The target, a UPF0758 domain-containing protein from Deltaproteobacteria bacterium RBG_13_52_11: MDTAPGQRWRHPGGKLRELGPKNLSDAELLAILISAGIKGKPAEKIAEEILARFGSFKGMVNQPLKKFLEIKGLGAVKIHRIAAAFEIARRMGGRQ

The starting binder, a 116-residue nanobody: EVQLQASGGGLVQAGGSLRLSCAASRSSEKIYNMGWYRQAPGKQRELVASISRSGYTFYPDSVKGRFAISRDNAENTVYLQMNSLKPEDTAVYYCNTTTSTGQEFWGQGTQVTVSS

Backbone model:
Amino acid sequence: MDTAPGQRWRHPGGKLRELGPKNLSDAELLAILISAGIKGKPAEKIAEEILARFGSFKGMVNQPLKKFLEIKGLGAVKIHRIAAAFEIARRMGGRQ
Amino acid sequence: EVQLQASGGGLVQAGGSLRLSCAASRSSEKIYNMGWYRQAPGKQRELVASISRSGYTFYPDSVKGRFAISRDNAENTVYLQMNSLKPEDTAVYYCNTTTSTGQEFWGQGTQVTVSS
């Protein structure tokens, strides 16, 4: 069932496959990196809380691990996936 | 493009309260997060409160329990209730919005001065 007007996708992985990555929100991209949520808190909700805490992808840069761990549902494995993705992005754009 | 109009700042004695508001212009763009930042002279701009579209709020320890953020999604307006104000809360306060793809918009700022 749709959670917002005009939305047909249940999860961001399906949306990425059907529409491509340029059509995903920042929260949806993070949700894909997080993969699964926890009971009562889907990955998109965890991603929403990350973005509210840090403001933007830019605001997440160089933040201590302990601040990420304060978000319920965000453990070391999920944080490592996010950190790896951000390092890949830094290497692609940081030398420019 | 989203334009932000902030108001409600001013001079207040320590222990007092202020309520800031910030209205976003009507836009086809979906506003995802709204927040308040502050910057005192010689310091970096810092987040003091944020609120997501679903109503999730975040506060740093320096203001937690004293400040409360709220939003009116129908009016695209965000509010900051500031209680138990201290001289160290003196700063220019800026409202901020972001879209779902991380595009940021900033208000002009409103001065808050807390006298001892």

The target site combines a helical stretch from Lys45 to Phe54, loop residues Gly55 and Ser56, and a patch from Lys22 to Asp26. At the start, the binder's CDR1 loop meets target Leu51, CDR2 lies along the helix, and CDR3 reaches target Asp26 and Ser56. Structures and binding changes alike are computed, not measured.

Numbering runs sequentially along each chain rather than by an antibody scheme. All mutations are in the binder, and each variant is built from and compared with the incumbent, the best design so far.

Q: Tighter or looser predicted binding after p.Glu29Phe and p.Tyr32Asp?

A: Tighter, and this variant becomes the incumbent. Binder position 29 has no steady target contact either way. Asp32 gives up the tyrosine's packing against target Leu51 and only grazes target Ser25. Binder Asn33 moves its hydrogen bond from the target backbone at Leu51 to Gly55, binder Ser50 and Phe58 settle against target Ala52, and CDR3 loses its bonds to target Asp26. Neither mutation can be credited alone.

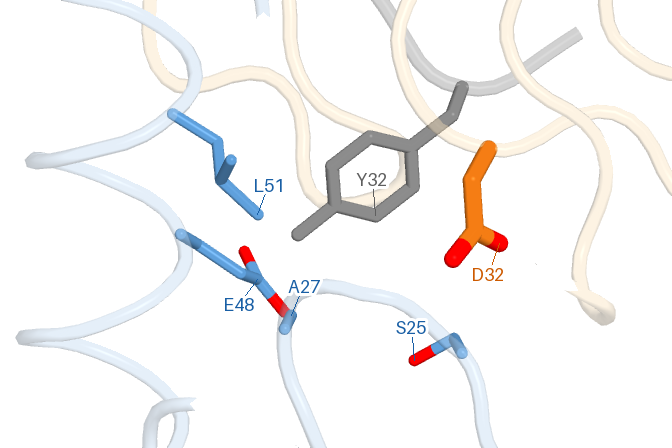
Binder p.Tyr32Asp near target Ser25 and Leu51, with the old side chain gray, the new one orange and target residues blue. Each close-up shows one of several predicted models, with close polar atoms joined by dashes; the text follows the consensus of the predictions, so the two can differ.

Q: Would p.Asp32Ile with p.Asn33Tyr be worth keeping?

A: No, predicted binding declines sharply. Binder Asp32 grazes target Ser25 and binder Asn33 bonds to the backbone of target Gly55, but the variant cannot be placed reliably. A tyrosine ring may be too large so near the target backbone, though the isoleucine could also be responsible.

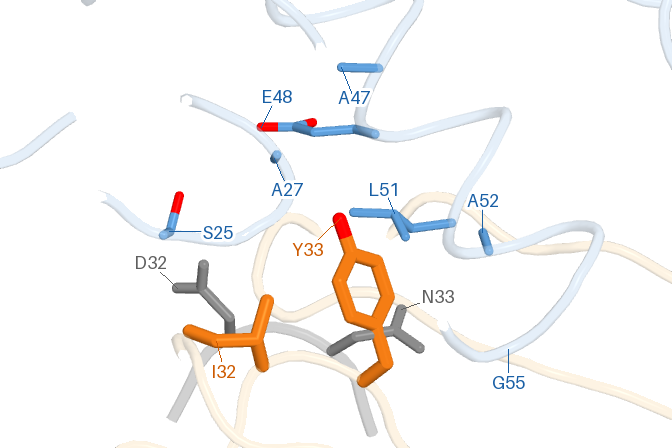
Binder p.Asp32Ile and p.Asn33Tyr near target Ser25, Leu51, Ala52 and Gly55.

Q: What does p.Gly102Asn do to predicted binding?

A: It weakens it greatly. Binder Gly102 only brushes target Asp26, yet asparagine leaves no dependable model of the complex. Glycine fits tight spaces and unusual backbone angles, and CDR3 may need one of those properties here.

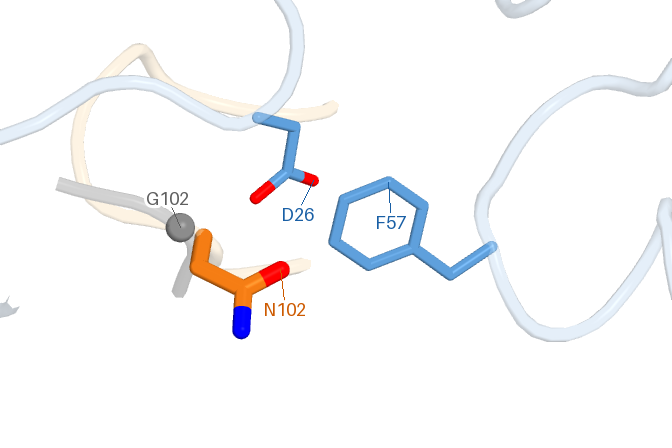
Binder p.Gly102Asn with target Asp26 and Phe57.

Q: Do p.Phe58Asn and p.Ser100Asp raise, lower or preserve predicted binding?

A: They lower it steeply. Binder Phe58 rests against target Ala52 and Arg53, whereas asparagine touches and hydrogen-bonds to that arginine but leaves the alanine. Binder Tyr56 also leaves target Ala52, while binder Asp100 keeps the backbone bond to target Ser25. The new hydrogen bonds may be poor compensation for lost nonpolar packing, or the added acid may sit badly near target Asp26.

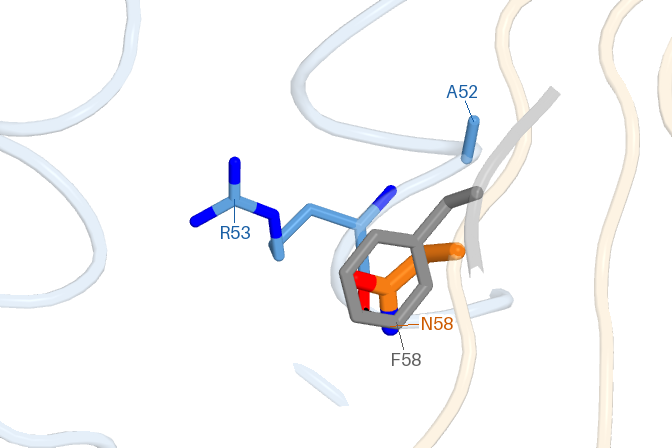
Binder p.Phe58Asn beside target Ala52 and Arg53.

Q: Is the variant with p.Asp32Lys and p.Ser54Gln predicted to outperform the incumbent?

A: No, it underperforms by a wide margin. In the incumbent, binder Ser54 hydrogen-bonds to target Glu48 and binder Asp32 skims target Ser25. The variant has no trustworthy placement. Glutamine may be too long to reproduce the serine's bond, but its effect cannot be separated from the lysine's.

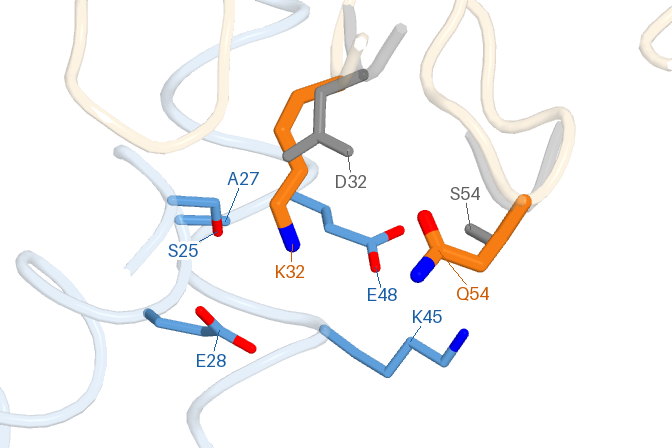
Binder p.Asp32Lys and p.Ser54Gln, laid onto the incumbent's pose, near target Ser25, Lys45 and Glu48.

Q: Tighter or looser predicted binding after p.Asn33Leu?

A: Tighter, and the mutation is carried forward. The binder trades asparagine's hydrogen bond to the backbone of target Gly55 for leucine's packing against target Leu51, Ala52 and Gly55. This lone mutation earns the credit, probably because a largely nonpolar patch suits a hydrophobic side chain better than an amide.

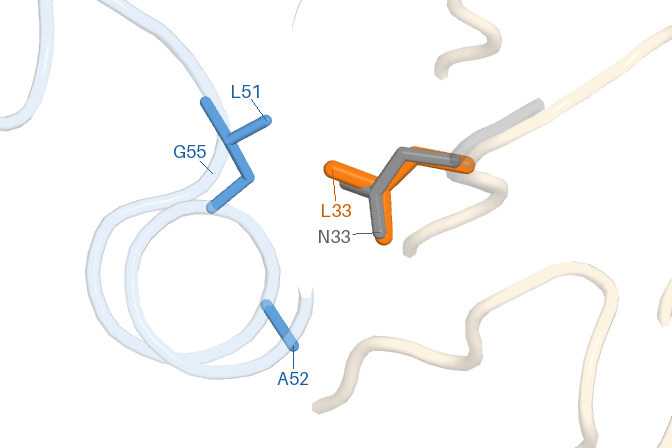
Binder p.Asn33Leu with target Leu51, Ala52 and Gly55.

Q: Would p.Tyr56Thr with p.Ser100Gly be worth keeping?

A: No, predicted binding declines. Binder Tyr56 lies against target Glu49 and Ala52; threonine loses the alanine but hydrogen-bonds to target Lys45 and Glu48. The backbone bond from binder position 100 moves from target Ser25 to Asp26, and binder Leu33 loses target Leu51. Although CDR3 gains further hydrogen bonds, lost packing or glycine's flexibility may outweigh them.

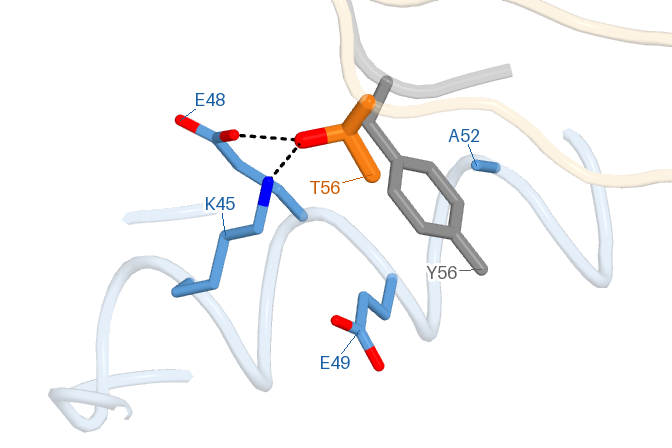
Binder p.Tyr56Thr among target Lys45, Glu48, Glu49 and Ala52.

Q: What do p.Phe58Asp and p.Thr98Glu do to predicted binding?

A: They weaken it severely, and no reliable arrangement emerges. One acid replaces the ring covering target Ala52 and Arg53, and the other replaces a threonine that just reaches target Asp26. Lost packing and repulsion from that aspartate are both plausible causes.

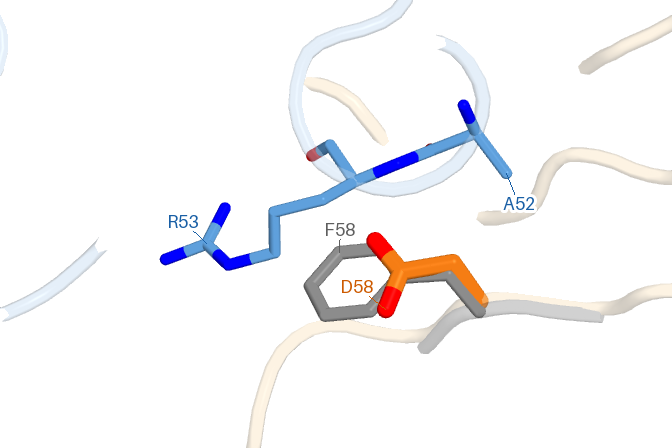
Binder p.Phe58Asp, laid onto the incumbent's pose, beside target Ala52 and Arg53.

Q: Do p.Ser52Thr and p.Ser54Phe raise, lower or preserve predicted binding?

A: They lower it. Binder position 52 sits against target Glu48 as either serine or threonine. Binder Ser54 hydrogen-bonds to target Lys45 and Glu48, while phenylalanine merely leans on the glutamate. Taking a hydroxyl away from these charged groups seems the likelier cost.

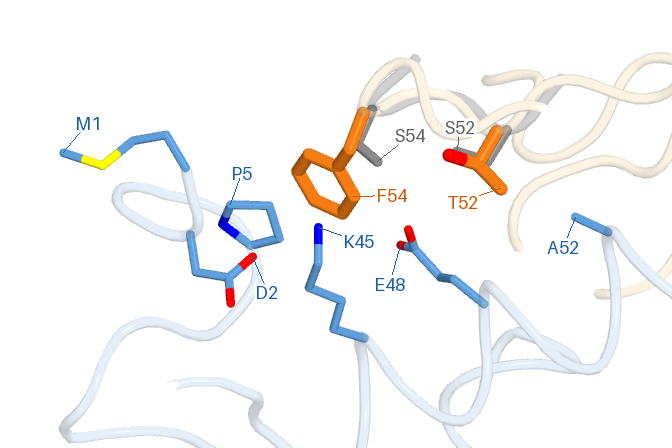
Binder p.Ser52Thr and p.Ser54Phe near target Lys45, Glu48 and Ala52.

Q: Is the variant with p.Asp32Tyr and p.Ser52Thr predicted to outperform the incumbent?

A: No, it is about on par, so the incumbent stays. The restored binder Tyr32 regains target Leu51 as binder Leu33 loses it, and binder Thr52 adds a hydrogen bond to target Glu48. CDR3's backbone bonding moves from target Ser25 to Asp26. These exchanges may roughly cancel, and they suggest that the binder can do without Asp32.

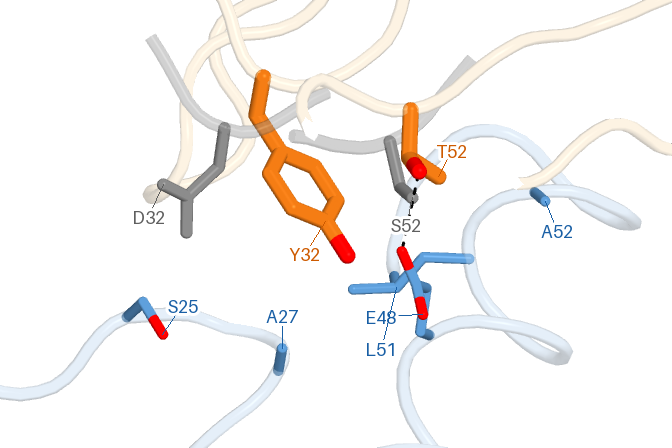
Binder p.Asp32Tyr and p.Ser52Thr with target Ser25, Glu48 and Leu51.

Q: Tighter or looser predicted binding after p.Ser52Arg?

A: Much looser. Binder Ser52 is tucked against target Glu48, so arginine might seem to offer a salt bridge, but the variant finds no convincing fit. There is probably too little room for so long a side chain.

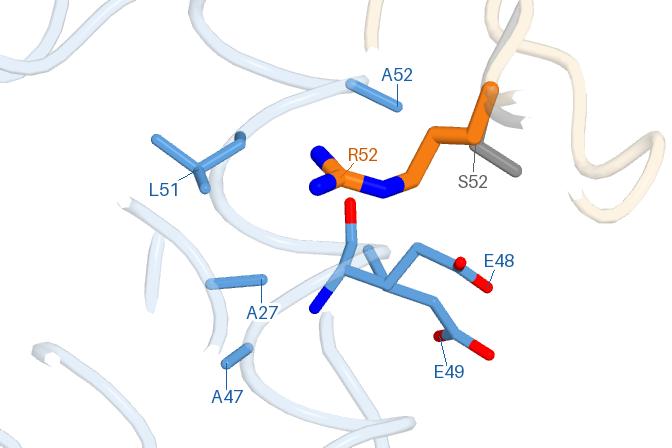
Binder p.Ser52Arg, laid onto the incumbent's pose, near target Glu48, Glu49, Leu51 and Ala52.

Q: Would p.Ser52Ile with p.Glu104Asp be worth keeping?

A: No, predicted binding falls heavily, and the variant's placement is uncertain. Isoleucine brings bulk without a hydroxyl to the position facing target Glu48, and aspartate shortens a side chain that hardly reaches target Ser56. The first looks more disruptive, though this pairing cannot establish that.

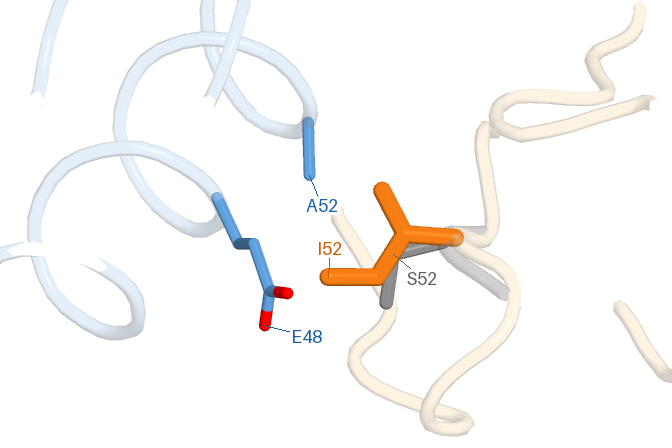
Binder p.Ser52Ile beside target Glu48 and Ala52.

Q: What do p.Tyr56Glu and p.Phe58Tyr do to predicted binding?

A: They weaken it greatly. Binder Glu56 touches target Lys45, but gives up the ring's packing against target Glu49 and Ala52 and brings a negative charge close to that glutamate. Binder Tyr58 still covers target Ala52 and Arg53 and adds a hydrogen bond to the arginine. Repulsion and lost packing at binder position 56 are therefore the likelier explanation.

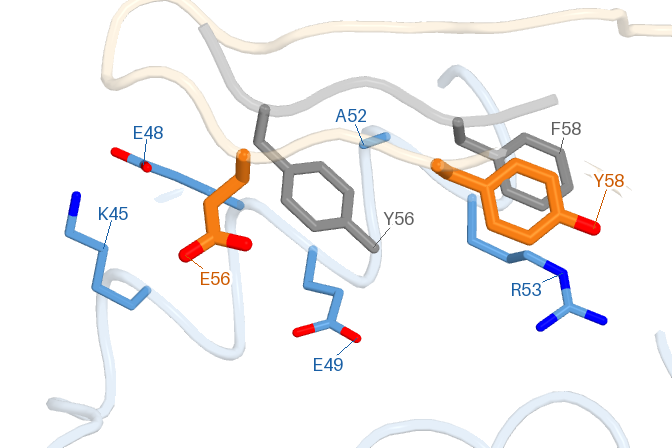
Binder p.Tyr56Glu and p.Phe58Tyr with target Lys45, Glu49, Ala52 and Arg53.

Q: Do p.Phe58Trp and p.Ser100Gln raise, lower or preserve predicted binding?

A: They raise it, and both join the incumbent. Binder Trp58 covers target Ala52 and Arg53 as phenylalanine does, and binder Gln100 keeps the backbone bond to target Ser25. The unchanged partners do not explain the gain. A larger ring may bury more surface, but neither mutation is tested alone.

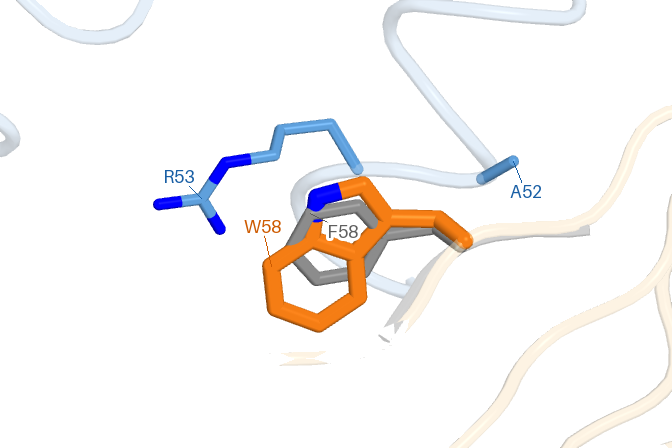
Binder p.Phe58Trp beside target Ala52 and Arg53.

Q: Is the variant with p.Tyr56Thr and p.Glu104Asp predicted to outperform the incumbent?

A: No, it underperforms. Binder Thr56 again exchanges target Ala52 for hydrogen bonds to target Lys45 and Glu48, while binder Asp104 loses the faint contact with target Ser56. The binder shifts, its Leu33 leaving target Leu51 and its Ser52 leaving target Glu48. Both Thr56 variants fall behind, which suggests that the tyrosine ring matters.

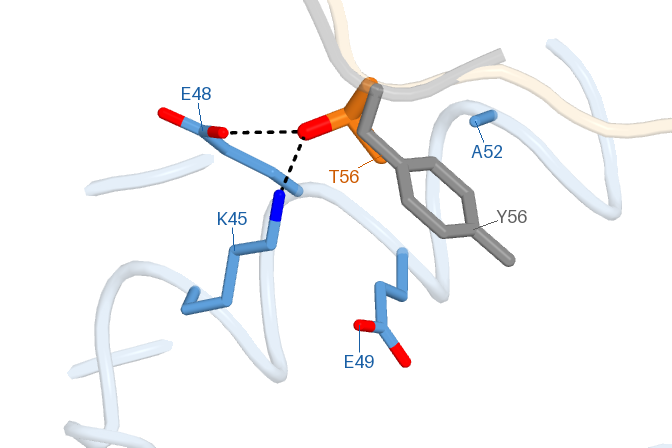
Binder p.Tyr56Thr with target Lys45, Glu48, Glu49 and Ala52.

Q: Tighter or looser predicted binding after p.Ser52Arg in the present incumbent?

A: Much looser again. Here binder Ser52 both touches and hydrogen-bonds to target Glu48, and with arginine the complex cannot be modelled confidently. Crowding remains a reasonable explanation.

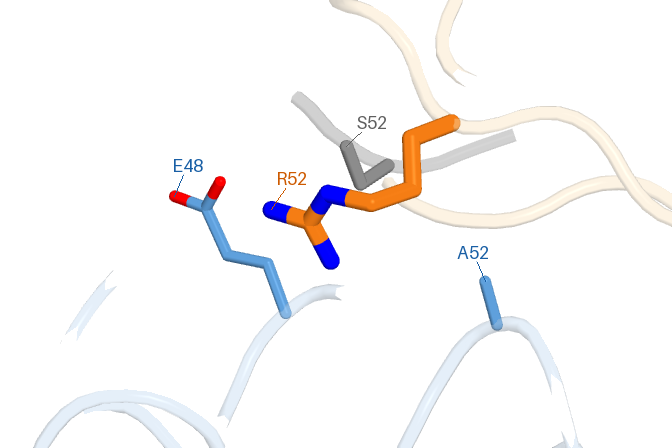
Binder p.Ser52Arg beside target Glu48 and Ala52.

Q: Would p.Ser52Arg with p.Thr98Val be worth keeping?

A: No, predicted binding drops sharply, with no credible bound arrangement. The binder loses the serine bonded to target Glu48 and the threonine grazing target Asp26. Arginine alone already produces a large drop, so this says little about valine except that it offers no rescue.

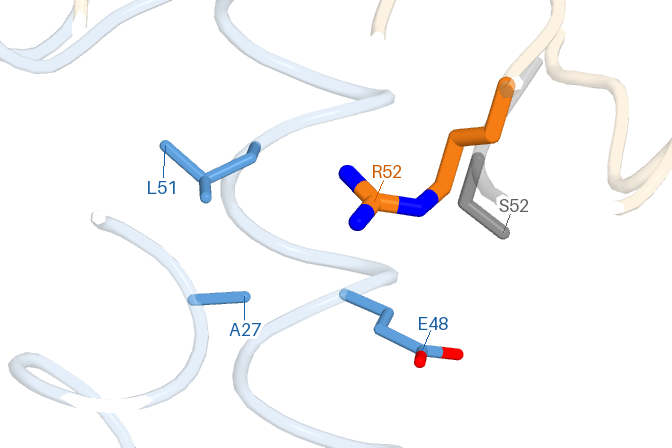
Binder p.Ser52Arg near target Ala27, Glu48 and Leu51.

The best design carries p.Glu29Phe, p.Tyr32Asp, p.Asn33Leu, p.Phe58Trp and p.Ser100Gln. Its interface is confidently modelled, and it is predicted to bind far better than the starting nanobody.

Its sequence: EVQLQASGGGLVQAGGSLRLSCAASRSSFKIDLMGWYRQAPGKQRELVASISRSGYTWYPDSVKGRFAISRDNAENTVYLQMNSLKPEDTAVYYCNTTTQTGQEFWGQGTQVTVSS

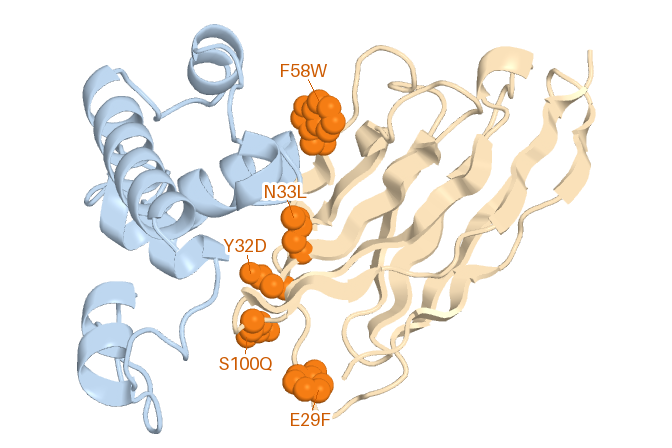
The whole final complex, with the target pale blue, the binder pale orange and side chains that differ from the start as orange spheres.

For this target, the predictions favor nonpolar cover around its Ala52. Binder position 33 does well with leucine against target Leu51, Ala52 and Gly55, the only gain traced to a single mutation. Aromatic rings appear preferred at binder positions 56 and 58, with tyrosine over target Glu49 and Ala52 and tryptophan over target Ala52 and Arg53. Binder Ser50 bonds to that alanine's backbone, and the binder's framework Leu47 rests against target Phe54.

Near target Lys45 and Glu48, the predictions favor small hydroxyl side chains: serine at binder position 54, and serine or perhaps threonine at 52. In the binder's CDR3, they favor keeping Gly102, with Gln100 bonded backbone to backbone with target Ser25 and Thr101 lying against target Asn23.

The clearest binder residues to avoid are arginine at 52 and asparagine at 102. Paired mutations also caution against bulk at 54, acids near the target's Glu49 or Asp26, and trading the rings at 56 or 58 for extra hydrogen bonds.